The target is a DUF2288 domain-containing protein from Gammaproteobacteria.

Target sequence: MNDEERTLRARLNAETGKLEWPEVERHFARGAVVKVSASLDLVEVAARMAGDDVAAIRGWMEAGTLCRASDDDARIWGARRPLFWAVVAAPWLLVQEIEYSDAP

Starting nanobody, numbered sequentially along the chain: QVQLQESGGGLVQAGGSLRLSCAASGITFDDQALAWYRQTPGKQRERIAIILDEGIIHYVDSVKGRFTISRDDAKNTMYLQMNSLIPEDTAVYYCNLIDMMTPDFNRFWGRGTQVTVSS

Co-folded model of the target and the binder:
């Protein structure tokens, strides 16, 4: 990992915060929410998206571990009210449920 | 099919100004995020400015107050006004469109335009 990548990851880690559904919903309304599986490192995903790592992103999409949040996600999240780790990789807001919900 | 083309680069003395343009065909800017990147040899591309379809703008600290990003969606064109240029701004500048309308996280890049700032 070179110095530029290390610096980016440190910045993204420092910018990662906890959000509740109402704040995530604001970003969902503009189509910007990206759901990140609990199996992935949120900061690593954010760094690869910021760097346009097409191969990594495609691999995660094919594995089902990374996708745009759907209307069904929003409905489930509205009912379950989970907490999220969230980080911005503009234009995207990447979110990962903290409590390892078993909801699809 | 999707093509982005930058223009307006060139050689300028320190303290001077340039205006870059990016025109698109094969895709409209409506509902998309647009950005300017720059790259010096041996380094990764750095995003210096991003503008969202609702008009939210972010700049990196090194260009704040000197550069202004804008978009004209009716003309399918994005701009970067570059003032108070310094030799450290010398780079190839790239237009970037981030496709928010499909689920694929695709980006499209222009070919780049050289900006050279002489001391």
């Amino acid at each position: 990992m070179n110095d530029e990548e290390r610096t980016l990851r440190a910045r993204l880690n420092a910018e990662t915060g906890k959000l509740e559904w109402p704040e995530v919903e604001r970003h969902f309304a503009r189509g910007a929410v990206v759901k990140v599986s609990a199996s992935l490192d949120l900061v690593e995903v954010a760094a690869r998206m910021a760097g346009d790592d097409v191969a990594a992103i495609r691999g995660w999409m094919e594995a089902g571990t990374l996708c745009r949040a759907s209307d069904d996600d929003a409905r489930i999240w509205g009912a379950r009210r989970p907490l999220f780790w969230a980080v911005v990789a503009a234009p995207w807001l990447l979110v990962q449920e903290i409590e390892y919900s078993d909801a699809p | 099919q999707v093509q982005l083309q930058e223009s307006g680069g060139g050689l300028v003395q320190a303290g001077g100004s340039l205006r870059l343009s990016c025109a698109a065909s094969g895709i409209t800017f409506d509902d998309q995020a647009l950005a300017w990147y720059r790259q010096t040899p041996g380094k990764q591309r750095e995003r210096i400015a991003i503008i969202l379809d609702e008009g939210i703008i972010h700049y990196v600290d090194s260009v704040k107050g000197r550069f202004t990003i804008s978009r004209d969606d009716a003309k399918n064109t994005m701009y970067l006004q570059m003032n108070s240029l310094i030799p450290e701004d010398t780079a190839v500048y790239y237009c970037n469109l981030i496709d928010m309308m499909t689920p694929d996280f695709n980006r499209f890049w222009g070919r780049g335009t050289q900006v050279t700032v002489s001391s």

Every structure and outcome here is a computed prediction, with nothing measured in a lab.

Q: How does the starting binder, our first incumbent, respond to A33->G/L52->T/F105->Y?

A: The mutant ranks far lower. In the incumbent, A33 in CDR1 and L52 in CDR2 rest on target P91, while F105 in CDR3 occupies a largely nonpolar patch around target V34, M49 and W92. Trimming the P91 contacts may hurt, but the mutant cannot be placed reliably and no edit is isolated.

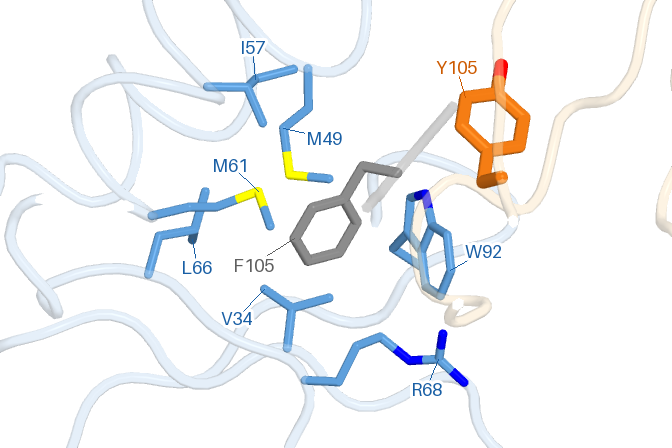
F105->Y is laid onto the earlier pose near target V34, M49 and W92, with the old side chain gray, the new orange and the target blue. Throughout, dashed lines are the polar contacts of just the one model drawn; the text goes by what most predictions agree on, which may be fewer bonds.

Q: What about H58->T/P103->G/F105->Y?

A: This mutant ranks higher and becomes the incumbent. In CDR2, T58 meets target A90, where histidine had no stable partner. Binder position 103 stays peripheral, though glycine may loosen CDR3. The pose shifts: Y105 leaves target V34 and W92 to lie along helical V54, I57, R58 and M61, with a backbone hydrogen bond to R58. The edits share the credit.

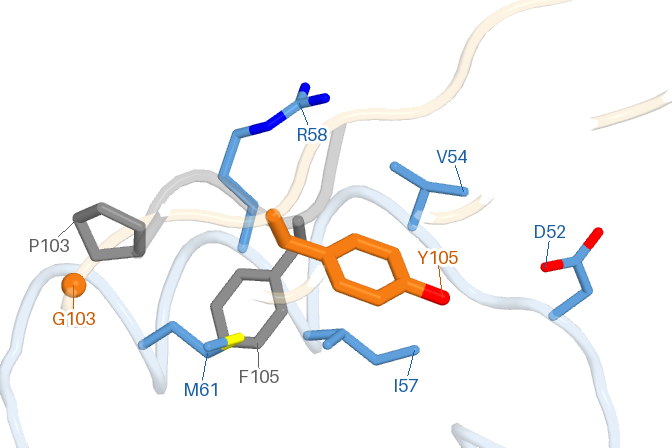
F105->Y/P103->G appears near target V54, I57, R58 and M61, with the old binder laid onto the new pose.

Q: Where does L52->V/Y105->F/N106->S land?

A: It is predicted to be neutral, so the incumbent stays. F105 returns to the patch around target V34 and W92 as the pose shifts. Binder V52 keeps target P91 but loses A32 and W92, and S106 gives up a faint contact with target R58. Gains and losses may cancel.

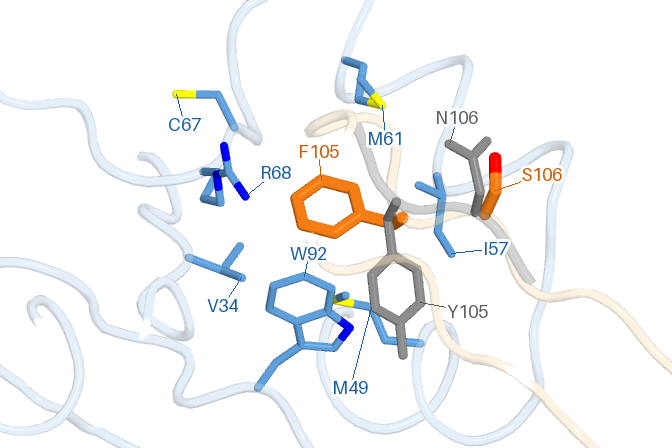
Y105->F/N106->S appears near target V34, M49 and W92, with the old binder laid onto the new pose.

Q: What happens with I50->W/G55->Q/I56->A, all in CDR2?

A: The calculation strongly disfavors it. The incumbent's I50 and I56 both lean on target P91, and I56 also meets target R30, which G55 grazes. Tryptophan might crowd this surface while alanine uncovers it, but there is no trustworthy pose to check.

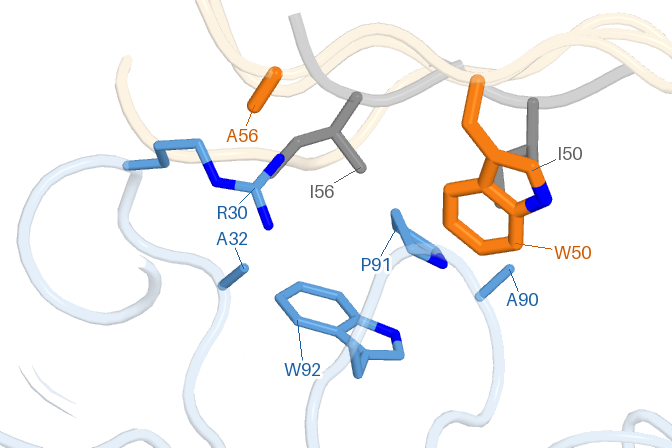
I50->W/I56->A is shown with target R30, A90 and P91.

Q: And I56->E/D104->I/Y105->W?

A: This ranks far below the incumbent. Binder E56 loses isoleucine's contacts with target R30 and P91. In a shifted pose, I104 reaches target V34 and W92, while W105 moves toward target D52 and loses the backbone bond to R58. The new nonpolar contacts apparently do not repay the disruption.

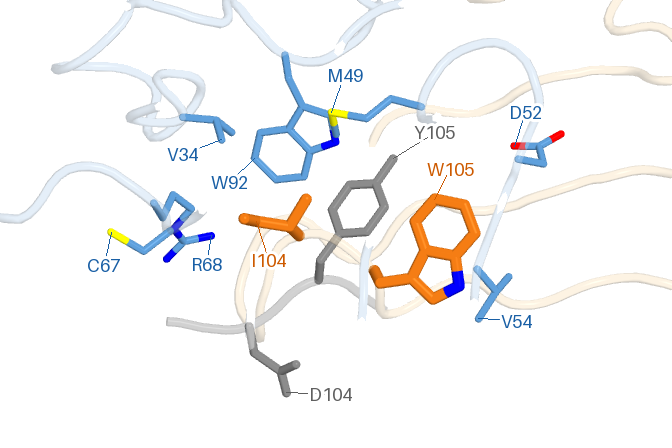
Y105->W/D104->I appears near target V34, D52 and W92, with the old binder laid onto the new pose.

Q: What does R107->F do alone?

A: It is predicted to be deleterious. This CDR3 arginine forms a salt bridge with target D52 and lies against V54, whereas phenylalanine settles on target R58. Losing those contacts plausibly costs something, even though the binder's framework R47 takes up a bridge to D52.

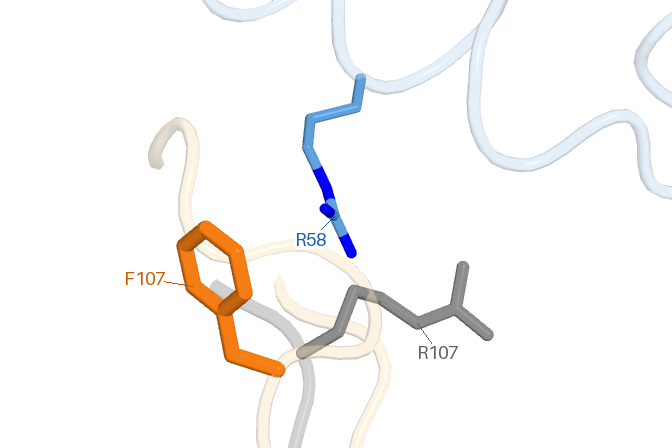
R107->F appears beside target R58, with the old binder laid onto the new pose.

Q: How does D104->G in CDR3 compare?

A: It ranks about level and is not kept. The aspartate only brushes target M61, and glycine makes no lasting contact. Target D52 trades its salt bridge with binder R107 for one with R47, perhaps an even exchange.

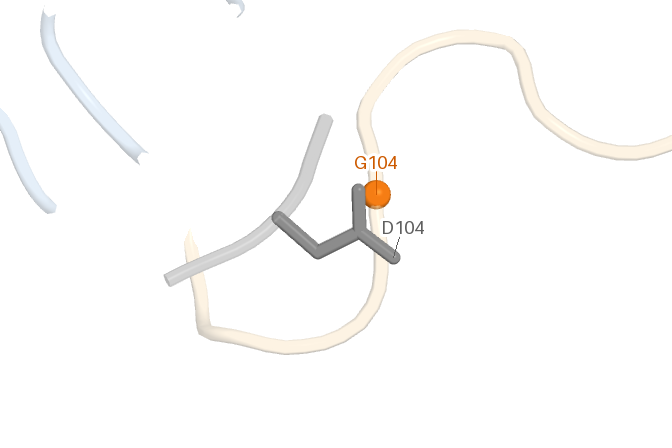
D104->G is shown with no target residue close enough to draw.

Q: What follows from A33->I/I50->F/R107->N?

A: The mutant is strongly disfavored. The incumbent's A33 and I50 sit against target W92 and P91, so enlarging both may overfill the space, and asparagine cannot reproduce R107's salt bridge to target D52. Without a dependable pose, these remain guesses.

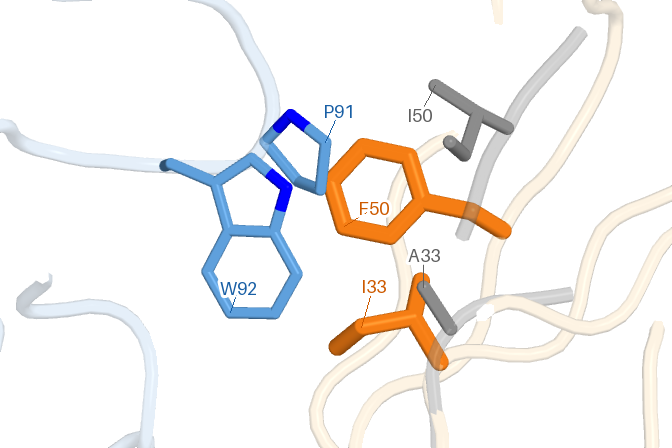
A33->I/I50->F is shown with target P91 and W92.

Q: How about G55->E/N106->D/R107->F?

A: The calculation favors it, making it the incumbent. Where glycine only grazed target R30, E55 lies against it and forms a salt bridge. Binder D106, like the asparagine, just skims target R58. F107 gives up arginine's bridge but now covers target D52 and V54, and binder Y37 joins it at D52. Since R107->F alone ranks lower, the acidic edits probably supply the gain or change how the ring fits.

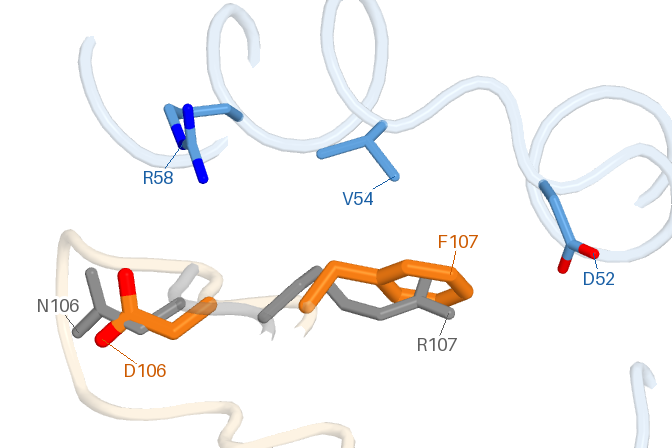
R107->F/N106->D is shown with target D52, V54 and R58.

Q: What comes of M100->I/D104->W/D106->W in CDR3?

A: It ranks much lower. The incumbent's M100 nestles among target V34, M61, R68 and W92, while D104 and D106 are marginal. A branched residue may fit that site poorly, or the tryptophans may distort the loop, but no credible pose emerges to decide.

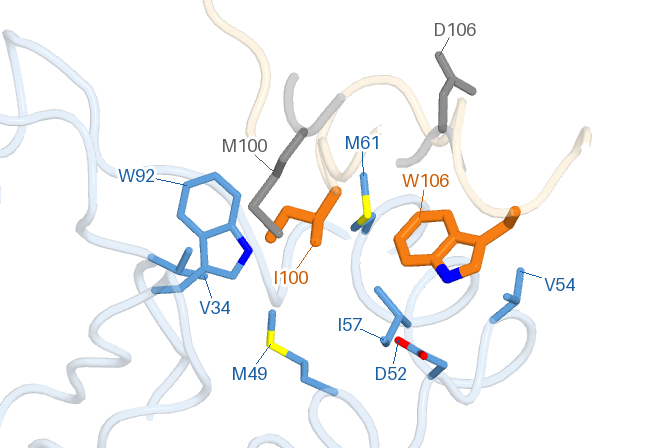
M100->I/D106->W is shown with target V34, V54, M61 and W92.

Q: Where does L52->Y/G103->N/F107->N rank?

A: Far lower than the incumbent. Binder Y52 keeps target P91 and W92 and adds hydrogen bonds to R68 and the R30 and G31 backbone. Binder N103 stays marginal, and N107 swaps packing against target D52 for a hydrogen bond. Meanwhile binder A33 loses target W92, and binder Y37 its bond to D52. The new polar contacts may not repay the cost of shedding water and displacing neighbors.

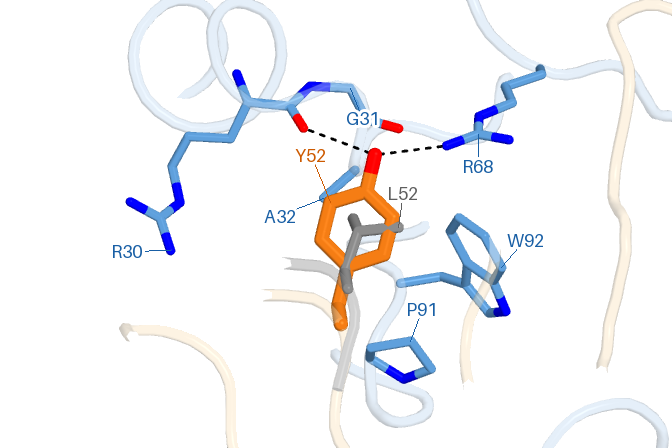
L52->Y is shown with target R30, G31, R68, P91 and W92.

Q: What is the effect of I50->T?

A: The edit is disfavored. Binder I50 covers target A90 and P91, which the smaller, more polar threonine hardly reaches. Binder M100 also loses its backbone bond to target R68. Salt bridges appear elsewhere, but seemingly cannot replace a close nonpolar fit.

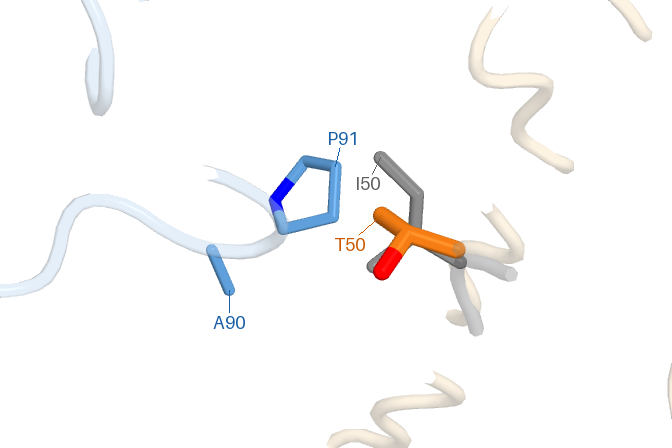
I50->T is shown with target A90 and P91.

Q: What does D104->G do in the present incumbent?

A: It is predicted to be beneficial and is carried forward. Position 104 still only brushes target M61, but binder D106 now forms a salt bridge with target R58. Glycine may let the loop turn, or remove a competing charge. Position 106 was asparagine when this edit was neutral, which could explain the difference.

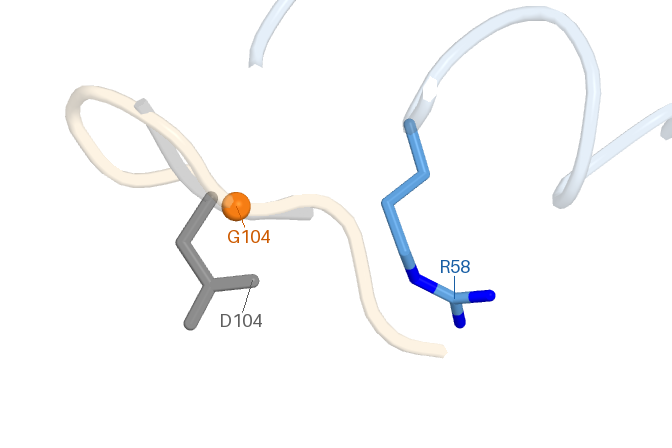
D104->G is shown with target R58.

Q: How does L52->V/D106->G/F107->V fare?

A: It is predicted to be strongly deleterious. Every edit shortens a side chain: V52 loses target A32, G106 loses the bridge to target R58, and V107 leaves target D52 and V54. These losses probably add up, though their shares are unknown.

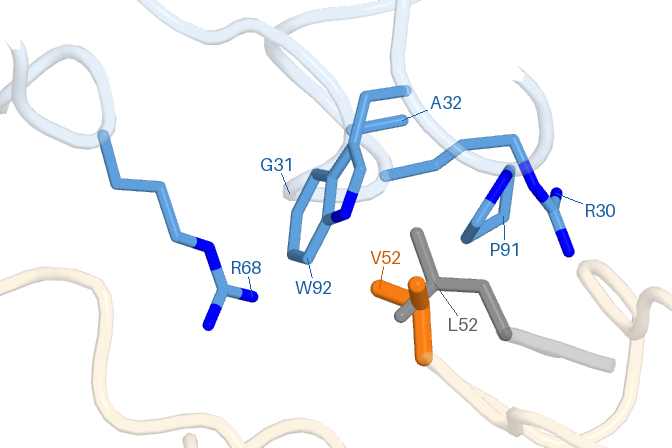
L52->V is shown with target A32, P91 and W92.

Q: What about D53->Y/T58->Y/M100->W?

A: This mutant ranks lower. Binder Y58 extends from target A90 to V88 and P91, and W100 keeps methionine's neighbors while adding target M49 and C67. However, the backbone bond from position 100 to target R68 disappears, as does binder D53's salt bridge to target R30. Broader packing apparently does not make up for them.

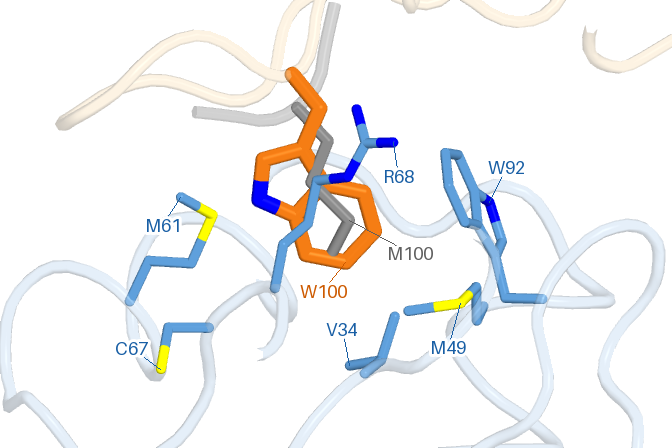
M100->W is shown with target V34, M49, M61, R68 and W92.

Q: And F107->H?

A: The calculation disfavors it, and the incumbent stands. Histidine keeps target V54 and hydrogen-bonds to D52, but binder Y37 loses its packing against D52, and binder I50 its contact with target A90. In this setting the larger, nonpolar ring seems to seat the interface better.

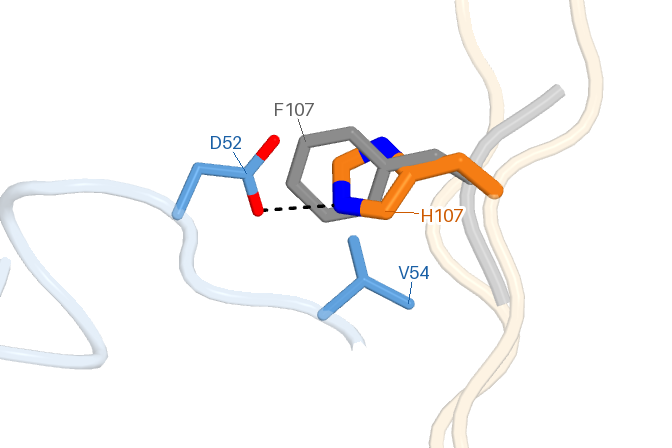
F107->H is shown with target D52 and V54.

The best design carries G55->E/H58->T/P103->G/D104->G/F105->Y/N106->D/R107->F. It ranks far above the start, and its interface is predicted with confidence.

Final sequence: QVQLQESGGGLVQAGGSLRLSCAASGITFDDQALAWYRQTPGKQRERIAIILDEEIITYVDSVKGRFTISRDDAKNTMYLQMNSLIPEDTAVYYCNLIDMMTGGYDFFWGRGTQVTVSS

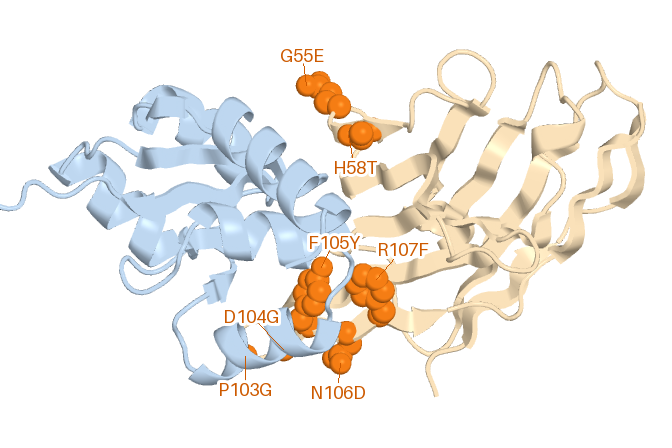
The whole final complex shows the target pale blue, the binder pale orange and the side chains that differ from the start as orange spheres.

So what does this target want? The predictions favor modest, mostly nonpolar side chains around target A90, P91 and W92, supplied by binder A33, I50, L52, I56 and T58. In CDR3 they favor flexible M100 against target V34, M61 and W92, and aromatic Y105 along the helix bearing target I57 and M61. Acids complement the target's arginines, with binder D53 and E55 at R30 and binder D106 at R58, the latter apparently helped by G104. Target D52 is met by binder Y37 and F107, though phenylalanine advances only together with the acidic edits at 55 and 106.

The predictions argue against threonine at binder position 50 and histidine in place of F107. Less certainly, because the edits come in groups, they disfavor added bulk at binder positions 33, 50, 52 and 100, and removing the acids that pair with arginines. An extra hydrogen bond or a wider contact is no guarantee of a higher rank when existing contacts give way.